# Nanobody variants against a Pseudonocardiaceae polyketide cyclase

The target was a Pseudonocardiaceae protein of the polyketide cyclase / dehydrase and lipid transport family.

Target sequence: MTILAACSTRGHDILPDVTPALDIVDETFLAVPASTVAAVFAEPASWTSYWPDLVLEVYTDRGDKGLRWTVRGALVGTMEVWLEPVLDGTLLHYFLRATPADATGQPLPLRPKDVRREFDRRARAAKAIALGLKGILEDGRPPGEPPRTADEGTR

Starting nanobody, numbered sequentially along the chain: QVQLQESGGGLVQPGGSLRLSCAASGFTIKVYIVSWVRQAPGEGREWVSDIRGIKGRTFYADSVKGRFTIARDNVKNTLYLLMDSLKSDDTAVYYCARPGSILSPVGMENLDHWGQGTQVTVSS

Predicted starting complex, target first:
């Protein structure tokens, strides 16, 4: 009756030394007050803009120090922004600790190389979001302002 | 609750000056691109000016450049429009308006919160 070595059947949950969590950290300096950065993350419309494939629910609201969310949707886990005042600006700390999931919320069985690929994709997305926000808040370049399009003569 | 309330309109002679105010409550004015928009009788709305970002970069419609000045007081959470050298074509209801999100693209189609407006009349 003993299922032979979990290794053999499901190289899966028994060898499930598979630690399927993405553990992403990104840090970006923004030359604006923490309250300005916090205002962006306080708007649920910003979450939809940044993370359209995630369902986010706040479980800790620290005001100007940031937010912590539970994560569902394409990933299951937790996400946090922590806003640290540094000199005359803010160090934006981003944390994502989550596992890829299917439409029913069950963990996707990914191979290590696929997990690394997903890690790289999510880490790049986190950096792109932070850099875009830096431009918006420091320089006043809203998304969709058509400097690229206008420079190319497009209407 | 997001609210915008304009004031300072009135009747003025051509060449005169007015200062409009837009008091904002329920949000921090400097993190949004809050715009001045006007609507003349029987016409559509015309974007007039806005001020953007922490550095406060200013932008103006060609029809008002050199005559109007936008300003922002972040302590009072208030937007201003200083109007000089007024002409009959400037007669309109002046609104301040805010997009629904900090990240909304620039454009009047993205302005979701509007004040009641203040009437500016330049007598002929």

All structures and outcomes here came from computational assessment of the interface, and none was measured at the bench.

## The CDR2 loop

Trial 1, K55N, scored below the starting design. The swap replaced a long, positive side chain with a short, neutral amide. Neither version could be placed reliably on the target, so contacts offered no explanation.

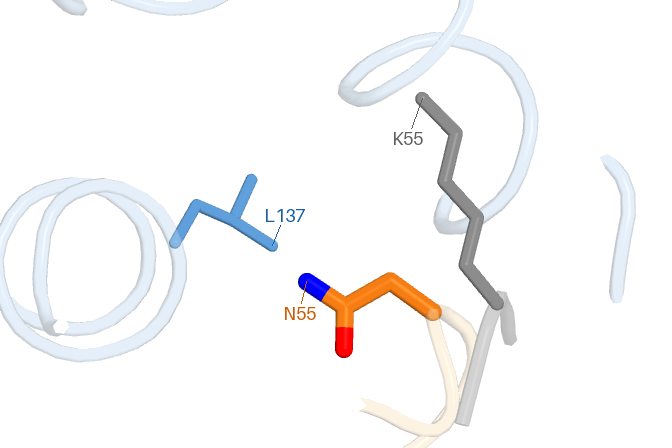
K55N near target Leu137, with the old binder laid onto the new pose, the old side chain gray, the new one orange and target residues blue. Throughout, dashed lines are the polar contacts of just the one model drawn; a bond that most other predictions lack is treated as absent in the text.

In trial 2, R57P, predicted affinity fell relative to the start. Proline removed a charge and restricted the backbone, but the binding mode remained too uncertain to say which mattered.

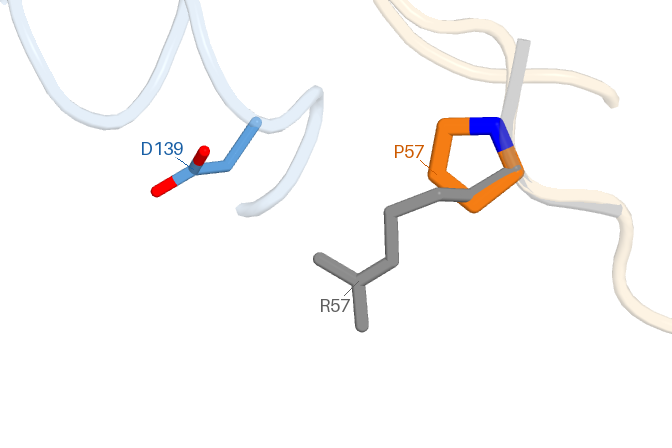
R57P near target Asp139, with the old binder laid onto the new pose.

Trial 3 paired G53Y with R57W and also scored below the start, which remained the current lead. The added aromatic bulk produced no dependable pose, and the effects of the two swaps could not be separated.

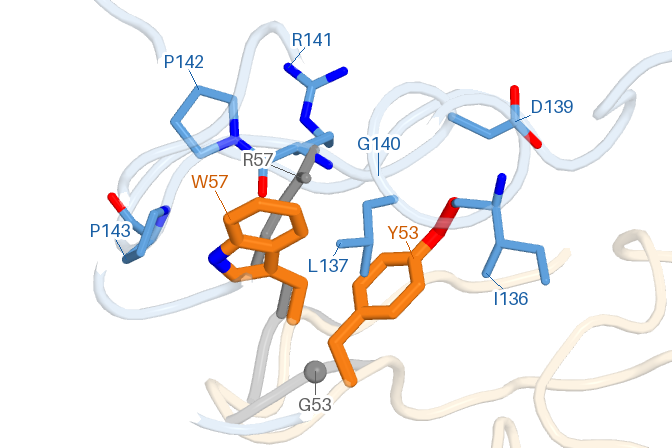
G53Y and R57W near target Ile136, Leu137 and Asp139 to Pro143, with the old binder laid onto the new pose.

## CDR3 and neighbouring CDR1

With P105Y in trial 4, predicted affinity fell. Losing proline may have loosened CDR3, although neither model was certain enough to tie the result to a contact.

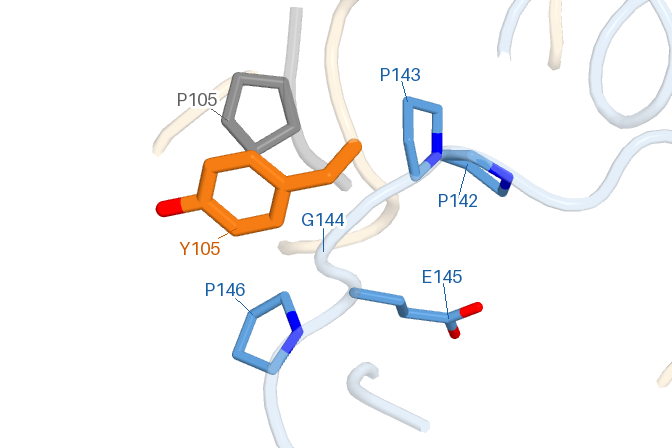
P105Y beside target residues Pro142 to Pro146.

Trial 5 combined I33T in CDR1 with I102V in CDR3 and scored above the start, becoming the current lead. The nanobody now took a defined position, with its Val102 against Val40, Leu133 and Ile136, a hydrophobic patch on the target's helices. Binder Thr33 made no consistent target contact. The smaller valine may have fitted the patch better than isoleucine, but threonine could have helped indirectly through loop shape, and neither swap was tried alone.

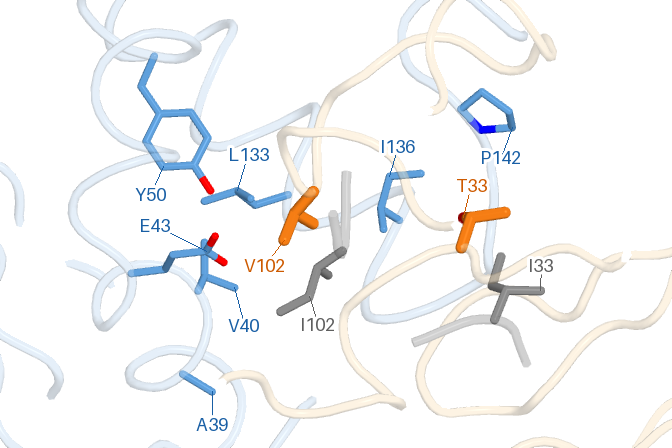
I33T and I102V, with target residues including Val40, Tyr50, Leu133 and Ile136.

Trial 6 made the swap V106F, which raised predicted affinity and was carried forward. Both valine and phenylalanine rested against target Pro142, so no new partner accounted for the gain. The larger side chain plausibly covered more of the proline ring.

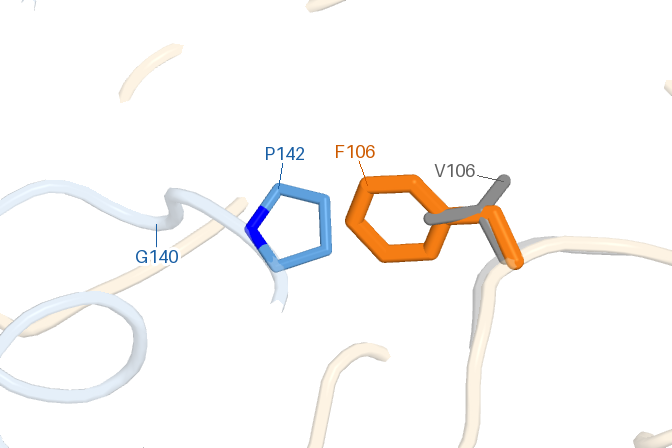
V106F beside target Gly140 and Pro142.

L103K, in trial 7, scored far below the current lead. Binder Leu103 had nestled among target Tyr50, Ile129, Gly132, Leu133 and Pro143, whereas the lysine variant had no reliable placement. This largely nonpolar pocket probably could not repay the cost of stripping water from a charged group.

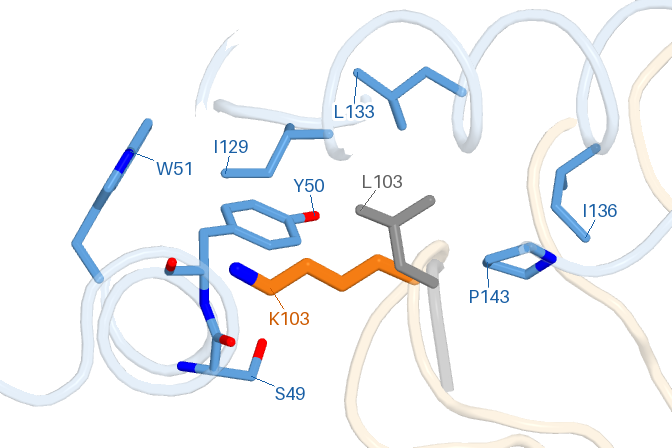
L103K laid onto the earlier design's pose, near target Tyr50, Ile129, Leu133 and Pro143.

## CDR2 and CDR3 along the helices and adjoining loop

Trial 8 introduced I54P in CDR2; predicted affinity rose, and the variant became the current lead. Binder Ile54 had touched target Val32 and Glu138 and shared a backbone-to-backbone hydrogen bond with target Leu137. Pro54 gave up that bond and lay against target Thr36 and Leu137.

Nearby contacts changed too. Binder Thr28 reached target Ala39, binder Val31 moved from target Val40 to Leu137, and binder Lys55 met target Glu138, while binder Ser101 lost its hydrogen bond to target Ser49. A stiffer CDR2 and a better-seated CDR1 may together have outweighed the lost bonds.

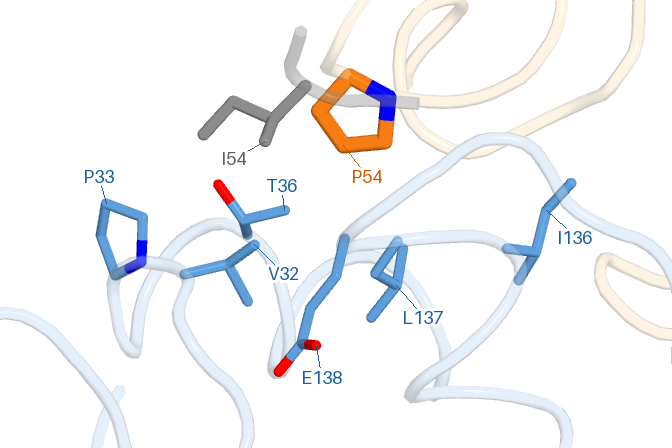
I54P with target Val32, Thr36, Leu137 and Glu138.

After S101E in trial 9, predicted affinity fell sharply. Binder Ser101 had sat against target Tyr50, and with glutamate the pose became uncertain. The longer side chain may have been crowded there, or repelled by target Glu43.

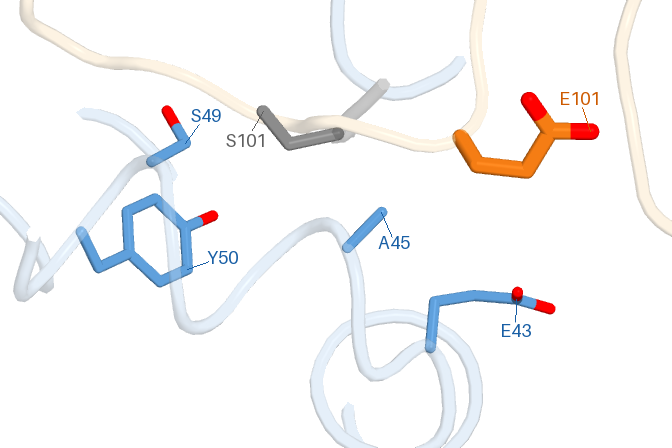
S101E with target Glu43, Ala45, Ser49 and Tyr50.

Trial 10, R57E, scored below the current lead. Binder Arg57 had lain against target Gly140 and hydrogen-bonded to its backbone, despite sitting near the like charge of target Arg148. Glu57 only grazed target Asp139. Binder Arg52 now approached target Arg148 instead, and binder Ser101 left target Tyr50. Reversing the charge thus seemed to sacrifice a useful hydrogen bond, which glutamate's carboxylate cannot donate, without ridding the interface of repulsion.

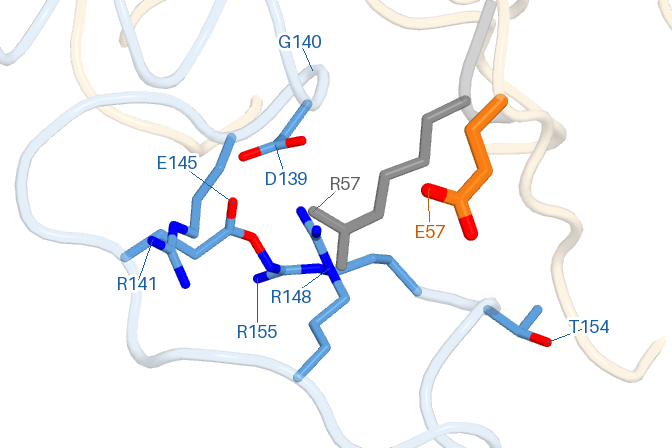
R57E with target Asp139, Gly140, Arg141, Glu145 and Arg148.

G100Q and L103D went in together in trial 11, and predicted affinity fell steeply. Binder Gly100 had only brushed target Ser46 and Ser49, while binder Leu103 had filled the pocket formed by target Tyr50, Ile129, Gly132 and Leu133. The variant could not be positioned with confidence. Aspartate in that nonpolar site was a likely cause, though glutamine's bulk in place of glycine could also have contributed.

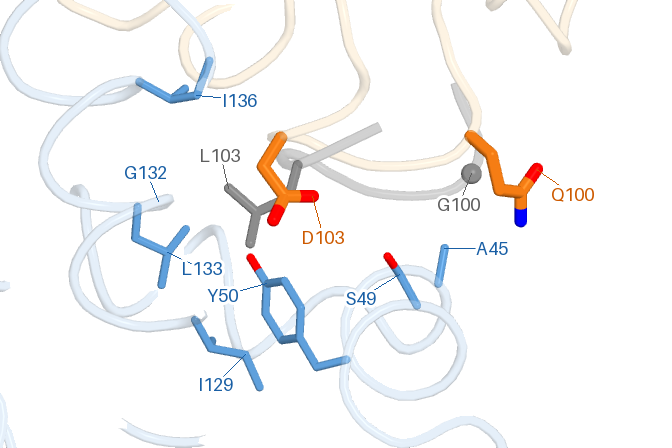
G100Q and L103D with target Ser49, Tyr50, Ile129, Gly132 and Leu133.

## The CDR1 edge

In trial 12, T28S scored far below the current lead. Binder Thr28 had pressed against target Ala39, which serine hardly reached, and the pose shifted. Binder Val102 lost target Val40, and binder Ser101 traded its contact with target Tyr50 for a hydrogen bond to Ser49. Binder Val31 regained target Val40, and binder Arg57 moved away from target Arg148. Threonine's methyl group apparently helped set the nanobody's position, which would explain so large an effect from so small a swap.

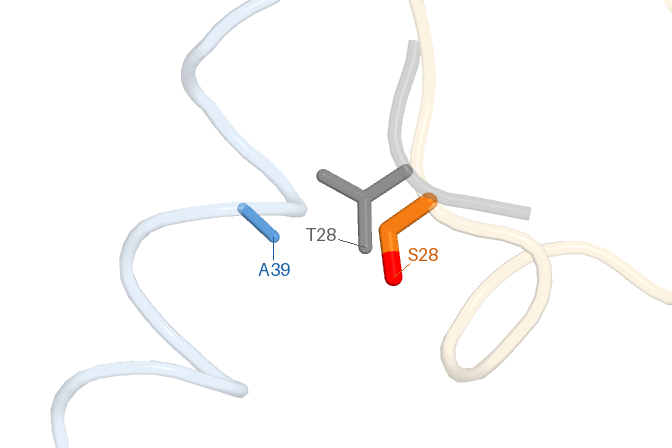
T28S beside target Ala39.

## Facing the target's C-terminal loop

Trial 13 tested F106L, which scored above the current lead and replaced it. Leucine kept phenylalanine's contact with target Pro142 and also reached target Glu145. Meanwhile binder Lys55 moved from target Glu138 to Asp139, and binder Pro54 lost target Thr36. Since phenylalanine had outscored valine, size alone did not explain the order. Leucine may have offered more reach than valine and a more adaptable shape than a flat ring.

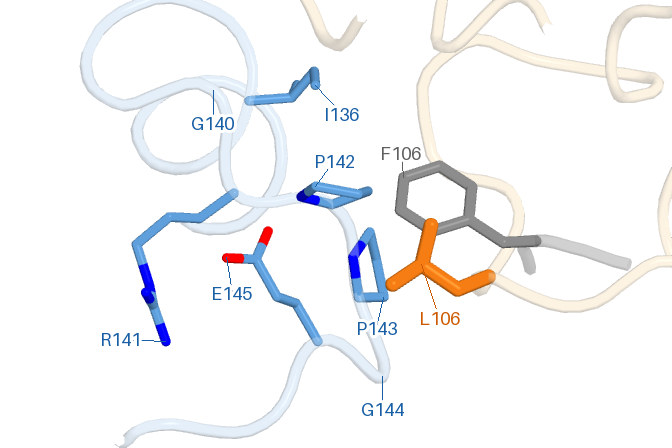
F106L with target Ile136 and Gly140 to Glu145.

F59K, in trial 14, left predicted affinity essentially unchanged and was not kept. Binder Phe59 had leaned on target Glu152, whereas lysine made only glancing contact with target Glu145, Glu152 and Gly153. Binder Pro54 regained target Thr36. Lysine formed no salt bridge despite its acidic neighbours, so loose attraction may merely have offset the lost packing.

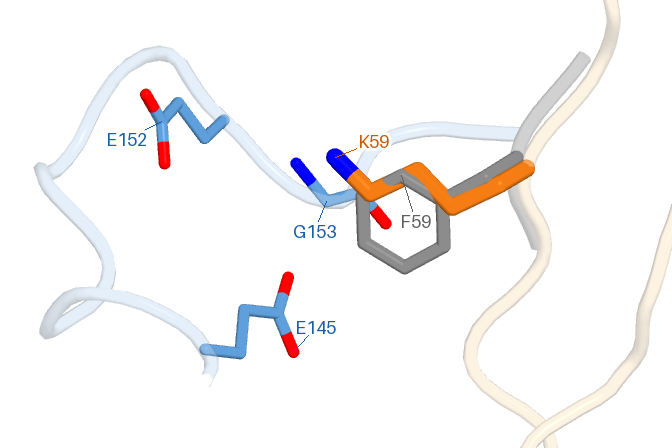
F59K with target Glu145, Glu152 and Gly153.

## The pocket beside target Tyr50

With L103Y in trial 15, predicted affinity fell far below that of the current lead. Leucine's fit against target Tyr50, Ile129, Gly132 and Leu133 gave way to an unresolved binding mode. Tyrosine's rigid ring and polar hydroxyl probably suited the pocket poorly. Together with the lysine and aspartate variants, this suggested a need for both nonpolar character and a leucine-like shape.

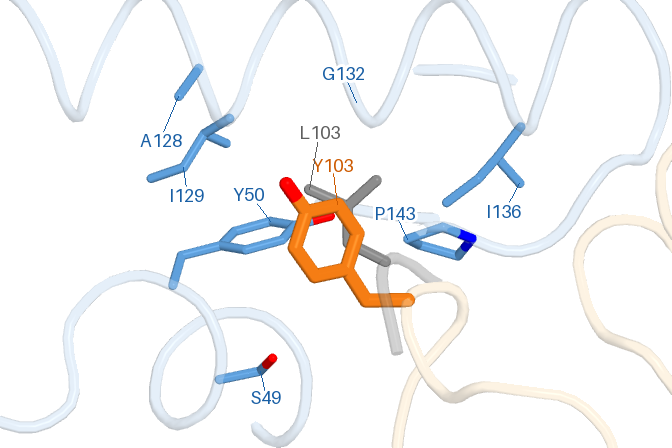
L103Y with target Tyr50, Ile129, Gly132, Ile136 and Pro143.

## The whole interface

The best design overall came from trial 13. It carried I33T, I54P, I102V and V106L, the last by way of phenylalanine. It scored far above the start and had a confidently predicted interface.

Final nanobody: QVQLQESGGGLVQPGGSLRLSCAASGFTIKVYTVSWVRQAPGEGREWVSDIRGPKGRTFYADSVKGRFTIARDNVKNTLYLLMDSLKSDDTAVYYCARPGSVLSPLGMENLDHWGQGTQVTVSS

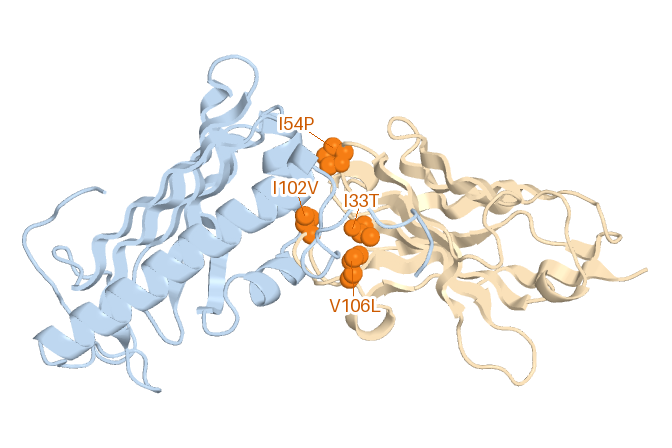
The final complex, with the target pale blue, the binder pale orange and side chains that differ from the start as orange spheres.

The predictions favored a binder built around aliphatic CDR3 side chains: Leu103 in the pocket of target Tyr50, Ile129, Gly132 and Leu133, Val102 on target Val40 and Ile136, and Leu106 on target Pro142 and Glu145. Val102 was only ever assessed alongside binder Thr33. Beside this core, the models preferred a small, neutral Ser101 at target Tyr50, a methyl-bearing Thr28 at target Ala39, and a rigid Pro54 at target Leu137.

Polar contacts completed the final model. Binder Tyr32 hydrogen-bonded to target Glu43 and binder Arg98 formed a salt bridge with it, while binder Arg52 and Arg57 paired with target Glu145. Of these, only Arg57, which also bonded to the backbone of target Gly140, was varied, and every variant lacking it scored lower. Binder position 59 accepted either phenylalanine or lysine.

On the binder, the predictions argued against charge or tyrosine at position 103, glutamate at 101, replacing Arg57, and trimming Thr28 to serine. Asparagine at 55 and tyrosine at 105 were also disfavored, though both were assessed only while the pose was still uncertain.